# Reshaping a nanobody against an ABM domain protein

A lone arginine reaches from a strand into an otherwise largely helical site on the target, a bacterial ABM domain-containing protein. The binder is a nanobody (VHH) of 122 residues. Nothing here was measured: all structures and binding effects are computed predictions.

Target sequence: MFARVITVHAQPGKIDEAATVYRDSIIPAAKNQKGFKDAMLLTDPVTGKGISVTLWETEADQKASEASGYVSQQLAKIVPLLAGPPVRESFVVSAKG

Starting nanobody: QVQLQESGGGLVQAGGSLRLSCAASGNGYRILFTGWYRQAPGKERELVAGINSDGRTFYADSVKGRFTISRDNAKNTVYLQMNSLKPEDTAVYYCAVFAVNLLDPASDSMYWGQGTQVTVSS

The two are predicted to dock like this:
């Protein structure tokens, strides 16, 4: 199982709006992607930092979601709310409870 | 690679107007979002106005009703019309695009212009 982690920093006062876009638009789109397993958004409302974690059944499914342009389309939904560029990273899920 | 050329900045008296232009050039990319950002001395860069590829627009609260973003697809140019300018609008204004490289489908990035100074005198 593989994870994509995307770290963002929202503009002042915009983290709650970003979370709403994630819940109402980004998560539903993710559920249509082959191999999608789960998603969560972690936020620090004081700093405006957000961390999106999405889980994928296989590395191939995760990479296909990037190659299709799906990830870039989701990021474009929140770019207007961000103070700077998103940072994305990929991980193997070595342990999960 | 996306290259951005800003123009239209300058000195204007309070209450005046300016129009900024951002011309994008290069091939092999798809622009998903274009924004105008500003940075005053000692302050963080902030989004002023933006436009998505679907035409949806975004504005900072401080400029709503005064600034208008628009796009001319034939010229591959995005404009920021700035009306009723205030001294608080004084800053370096940057055009930026969020774009994906069509030859590297896993890549997306923000690309920035060099900036244009807007100075609003009282």
């Amino acid at each position: 199982m593989f994870a994509r982690v995307i770290t963002v920093h929202a503009q002042p006062g915009k983290i709650d709006e970003a979370a709403t876009v994630y819940r109402d638009s980004i998560i539903p789109a993710a559920k249509n992607q082959k191999g999608f397993k789960d998603a969560m958004l972690l936020t620090d409302p004081v700093t405006g930092k957000g961390i999106s974690v999405t889980l994928w059944e296989t590395e191939a499914d995760q990479k296909a979601s990037e190659a299709s342009g799906y990830v870039s389309q989701q990021l474009a939904k929140i770019v207007p709310l961000l103070a700077g560029p998103p940072v994305r990273e990929s991980f193997v899920v070595s342990a999960k409870g | 690679q996306v290259q951005l050329q800003e123009s239209g900045g300058g000195l204007v008296q309070a209450g005046g107007s300016l129009r900024l232009s951002c011309a994008a050039s290069g091939n092999g990319y798809r622009i998903l979002f274009t924004g105008w950002y500003r940075q005053a001395p000692g302050k963080e860069r902030e989004l002023v106005a933006g436009i998505n590829s679907d035409g949806r627009t975004f504005y900072a609260d401080s400029v709503k009703g005064r600034f208008t973003i628009s796009r001319d697809n034939a010229k591959n140019t995005v404009y920021l019309q700035m009306n009723s300018l205030k001294p608080e609008d004084t800053a370096v204004y940057y055009c930026a695009v969020f774009a994906v490289n069509l030859l590297d489908p896993a890549s997306d990035s923000m690309y920035w212009g060099q900036g244009t100074q807007v100075t609003v005198s009282s």

Residues are numbered sequentially along each chain, not by an antibody scheme. The arginine is target R88, which initially forms a salt bridge with binder D108 and a backbone hydrogen bond with binder A106. Binder L32, F33, L47, F58 and F98 cover a helical stretch of the target from S72 to P80.

Each trial makes substitutions in the working design, the best nanobody so far, and is compared with it.

## CDR3 between helix and strand

Trial 1 makes F98I/D108M in CDR3. F98 rests on target L75, A76 and V79, while D108 bridges to target R88 and hydrogen-bonds to S72. The predicted interface is far less stable. No reliable pose emerges, and either substitution could be responsible.

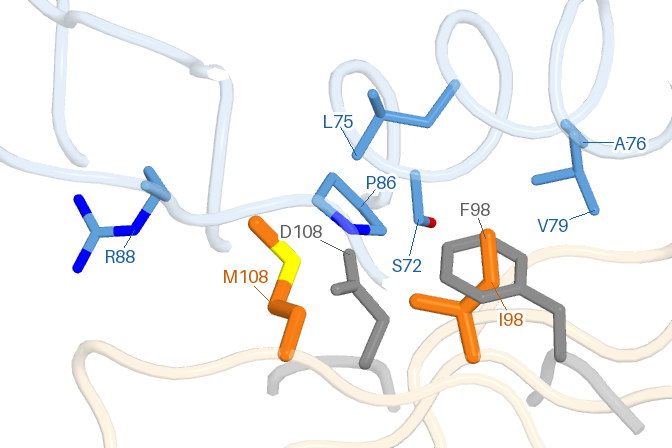
F98I/D108M near target S72, L75, V79 and R88, with old side chains gray, new ones orange and target residues blue. Only one of the repeated predictions is pictured each time, with dashes for its possible hydrogen bonds; only those that persist from model to model count as bonds in the text.

Trial 2 pairs F58M with D108P. F58, in CDR2, lies against target P80, and D108 still holds target S72 and R88. The variant looks like a better binder in the model and becomes the working design. M58 keeps the P80 contact. P108 packs against S72 without the hydrogen bond or salt bridge, and binder P105 leaves target A67. Proline may stiffen the loop enough to compensate, though its effect is not separated from methionine's.

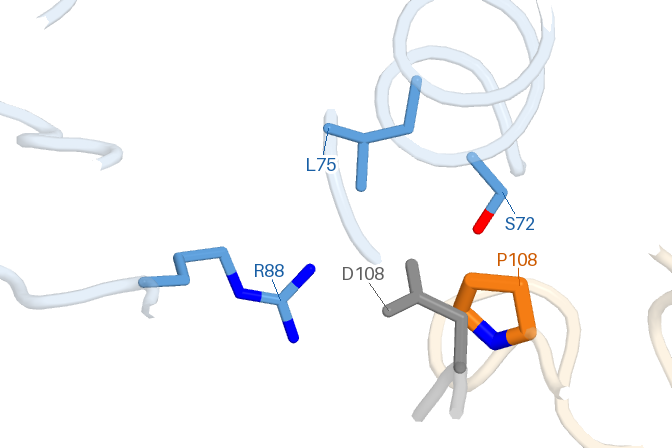
D108P beside target S72, L75 and R88.

Trial 3 tests L32I/F98Y/A106N. L32, in CDR1, touches target S72, Q73 and A76, and F98 covers the target's L75/A76/V79 patch. A106 meets target E66 and R88. These substitutions are predicted to reduce affinity sharply, and the pose becomes uncertain. A tyrosine hydroxyl may suit the nonpolar patch poorly, but it is one change of three.

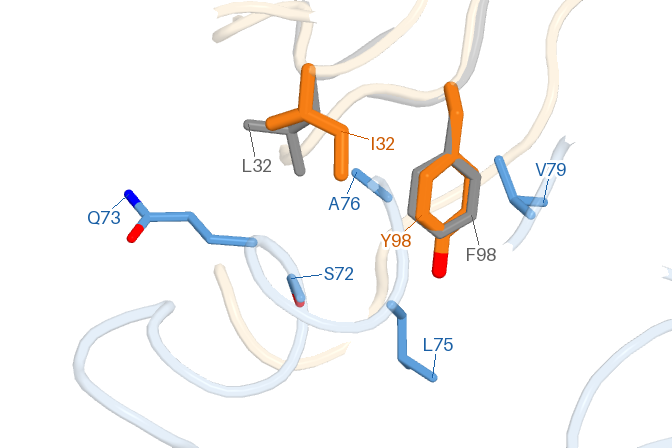
F98Y and L32I, overlaid on the earlier pose, near target S72, L75, A76 and V79.

## The nonpolar face of the helix

Trial 4 introduces F33L/R56L. F33, in CDR1, packs against target V79 and P80, while R56, in CDR2, only grazes target S25 and K77. The modelled interface is much less stable. The nanobody docks differently, with L33 on target V79, L82, G84 and P85, and L56 on target Q11. The aromatic ring may help hold the original orientation.

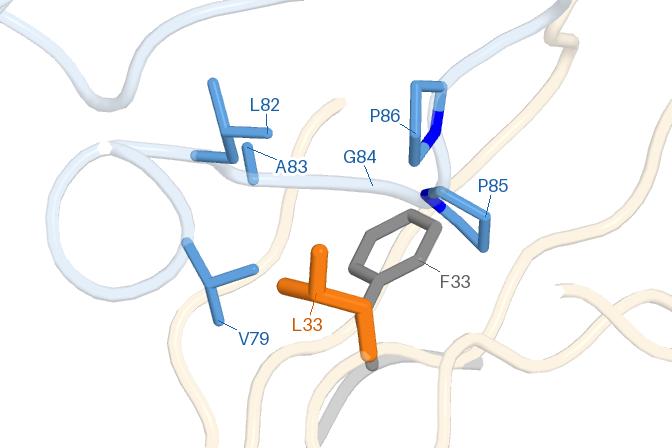
F33L near target V79, L82, G84 and P85, with the old binder overlaid on the new pose.

Trial 5 combines F98H/P105Y/A106Q. F98 sits on the patch, and A106 by target E66 and R88. P105 now lies against target S68 and G69, with a backbone hydrogen bond to S72. The variant looks like a far worse binder in the prediction, which cannot place it reliably. Histidine brings polarity to a greasy surface, and both other substitutions add bulk.

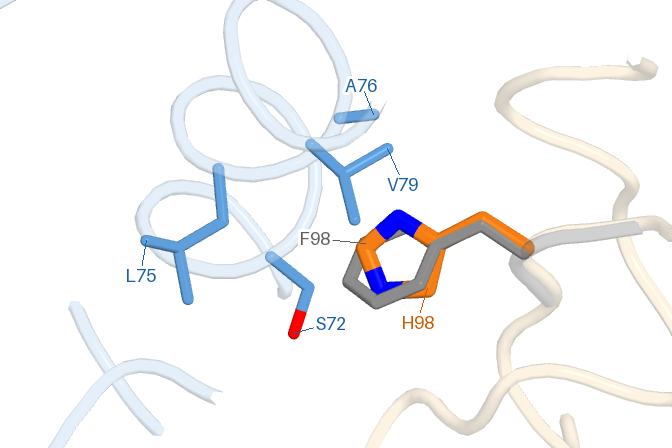
F98H, overlaid on the earlier pose, near target L75, A76 and V79.

Trial 6 makes F98I/P105Y, replacing the ring on the patch and the proline beside target S68 and G69. A steep drop in affinity is predicted, with no dependable pose. Isoleucine is nonpolar but may lack the reach of phenylalanine, although Y105 could also be at fault.

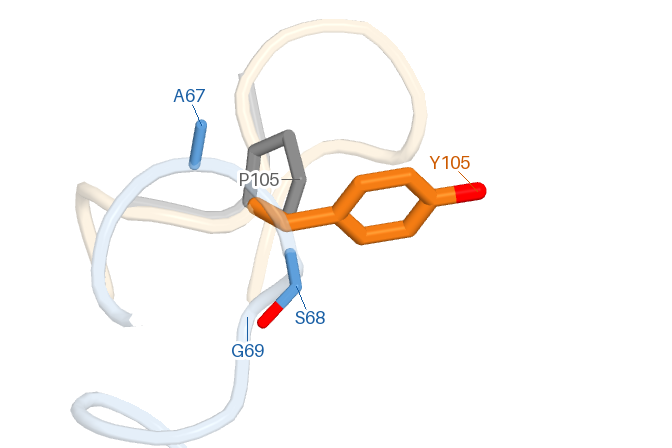
P105Y, overlaid on the earlier pose, near target A67, S68 and G69.

Trial 7 tests F98L/P108A, where F98 covers the patch and P108 touches target S72. The computed interface is far less stable, and its geometry is unresolved. Leucine offers less surface and alanine frees the backbone, so either could loosen the fit.

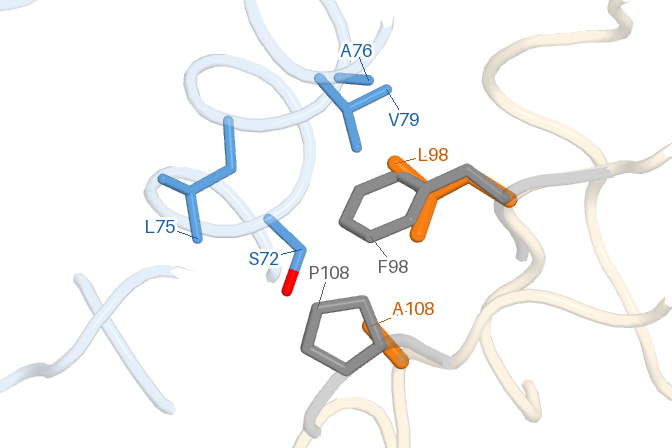
F98L/P108A, overlaid on the earlier pose, near target S72, L75, A76 and V79.

Trial 8 makes N52D/F98L/P108N, changing the same two contacts plus N52, a CDR2 residue that brushes target A76. The variant looks like a much poorer binder in the model. No pose is trustworthy, so the cost of adding a charge near the helix cannot be separated from the CDR3 changes.

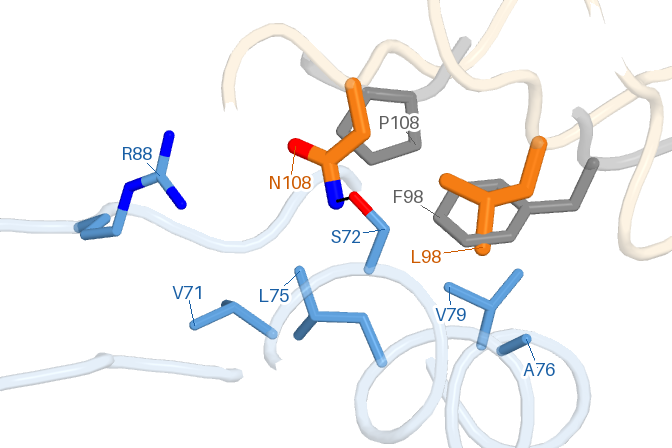
F98L/P108N near target S72, L75, A76, V79 and R88.

Trial 9 introduces F33M/F98Y/P108T. The two phenylalanines span target L75, A76, V79 and P80, and P108 meets target S72. Affinity is expected to fall greatly, and no clear docking arrangement remains. Altering both rings around V79 may disrupt the packing they share.

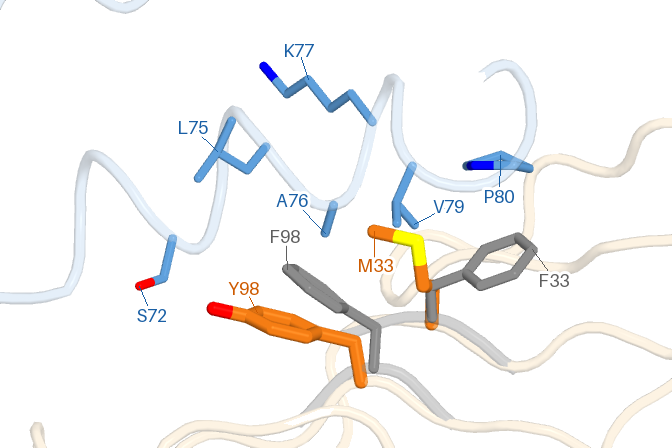
F98Y and F33M, overlaid on the earlier pose, near target L75, A76, V79 and P80.

## CDR3 and CDR2 at either end of the site

Trial 10 makes V100I/A106T. V100 skims target S72, while A106 packs against target E66 and makes its backbone hydrogen bond to R88. The predicted interface is much less stable. Yet T106 keeps both interactions and I100 lightly touches target G69 and S72, so the contacts do not explain the loss.

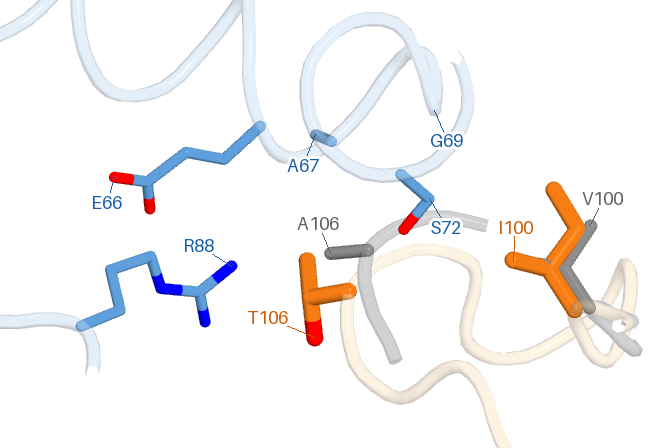
A106T and V100I near target E66, G69, S72 and R88.

Trial 11 combines F33L/M58L/F98M. F33 and M58 share target P80, and F33 and F98 share target V79. The variant looks like a far weaker binder in the model, with no settled pose. All three replacements are hydrophobic, which suggests that shape matters here too.

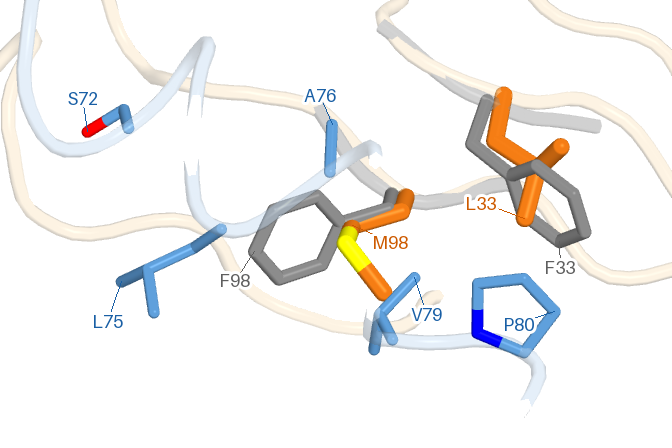
F98M and F33L, overlaid on the earlier pose, near target L75, A76, V79 and P80.

Trial 12 tests P105L/S107D. P105 contacts target S68, G69 and S72, while S107 only brushes S72. The pair is predicted to boost affinity and joins the working design. L105 keeps the packing and backbone hydrogen bond, and D107 remains marginal at S72, so the contacts show no obvious cause. Restoring a negative charge near target R88 may help.

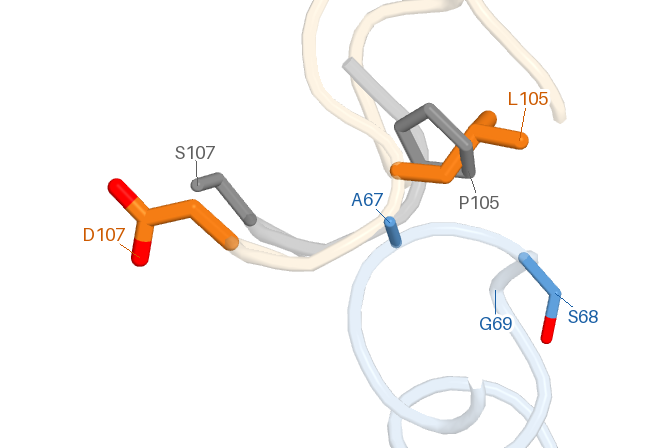
P105L/S107D near target A67, S68 and G69.

Trial 13 introduces M58Y/D104N/S109Y. M58 rests on target P80, whereas D104 and S109 make no lasting target contact. The modelled interface is more stable, and all three are carried forward. Y58 packs against P80 and adds a hydrogen bond to the backbone of target K77. N104 and Y109 stay out of steady contact, making Y58 the likeliest contributor, though it is not tested alone.

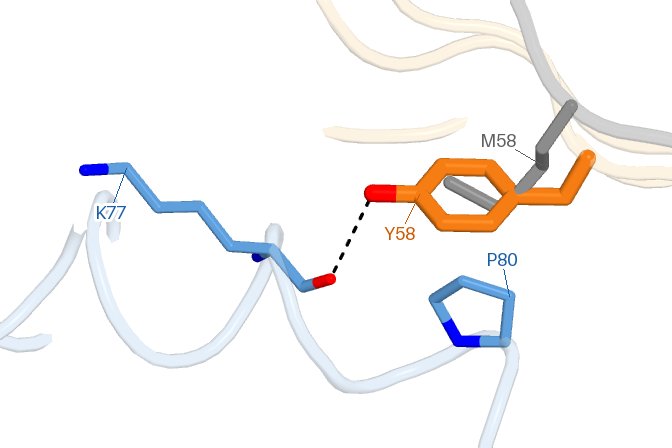
M58Y beside target K77 and P80.

## The rim of the interface

Trial 14 makes L32F/N52W/V100I. L32 touches target S72 and A76, N52 now hydrogen-bonds to the A76 backbone, and V100 grazes S72. The variant looks like a much worse binder in the prediction and cannot be docked with certainty. Two new rings may crowd the helix, and tryptophan is unlikely to reproduce the asparagine's bond.

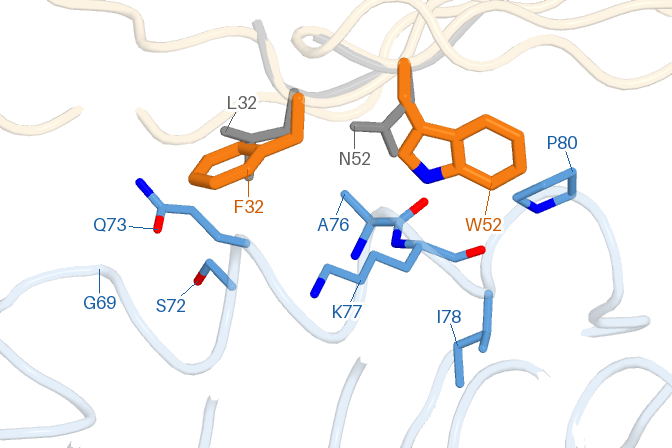
N52W and L32F, overlaid on the earlier pose, near target S72, Q73, A76 and K77.

Trial 15 tests G28N in CDR1 with D54G in CDR2. Neither original residue touches the target consistently. The pair is predicted to reduce affinity greatly, leaving no reliable pose. Direct contacts offer no explanation, but removing one glycine and adding another could reshape the loops.

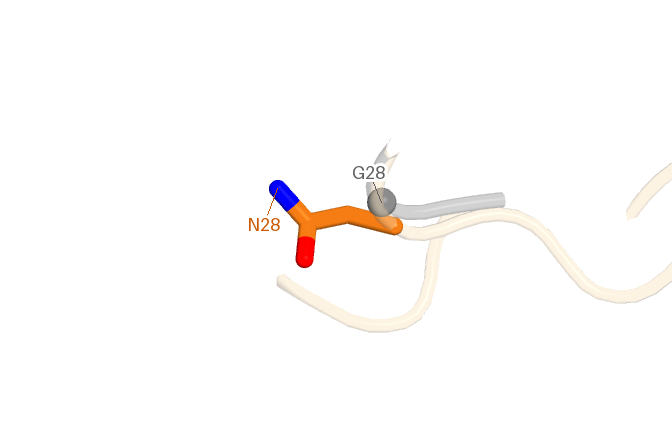
G28N, overlaid on the earlier pose, with no target residue close enough to draw.

Trial 16 makes Y58V/A106W. Y58 engages target K77 and P80, and A106 meets target E66 and R88. The computed interface is far less stable. V58 retains P80 but loses the K77 hydrogen bond. W106 keeps the alanine's contacts and adds target A67, while a salt bridge that binder D107 now makes with R88 in the working design disappears. The lost polar interactions plausibly outweigh the extra packing.

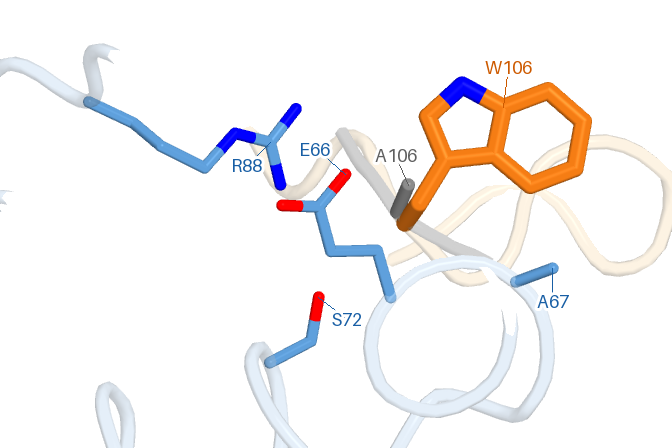
A106W near target E66, A67, S72 and R88.

## The assembled interface

The best design comes from trial 13 and differs from the start by F58Y/D104N/P105L/S107D/D108P/S109Y. It is predicted to bind far better than the starting nanobody, in a confidently modelled pose.

Final nanobody: QVQLQESGGGLVQAGGSLRLSCAASGNGYRILFTGWYRQAPGKERELVAGINSDGRTYYADSVKGRFTISRDNAKNTVYLQMNSLKPEDTAVYYCAVFAVNLLNLADPYMYWGQGTQVTVSS

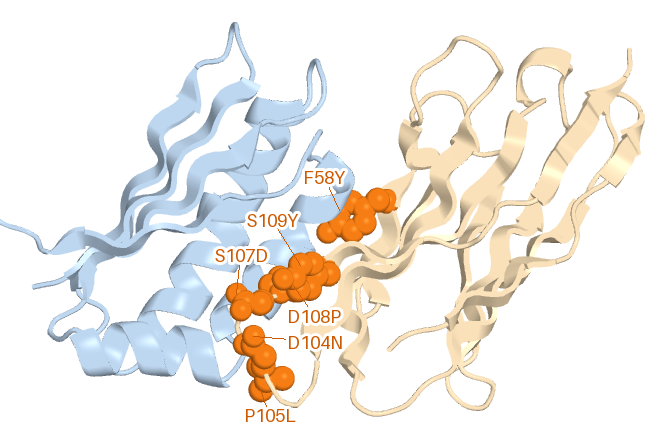
The final complex, with the target pale blue, the binder pale orange and side chains that differ from the start as orange spheres.

## What this target wants from a binder

The predictions favor phenylalanine at binder positions 98 and 33, covering target L75, A76, V79 and P80, flanked by binder L32 and L47. Every variant replacing either ring fares far worse, although always alongside other substitutions. In CDR2 they favor side chains that hydrogen-bond to the target backbone: N52 to A76, and Y58 to K77 while its ring packs against P80.

In CDR3, the favored arrangement has L105 against target S68 and G69, a small A106 by target E66, an acidic D107 paired with target R88, and P108 against target S72. Backbone hydrogen bonds to S72 and R88 complete it.

The predictions argue against replacing the central phenylalanines, enlarging A106 or crowding target A76. They also caution against assuming that a loop residue is free to change because it does not touch the target.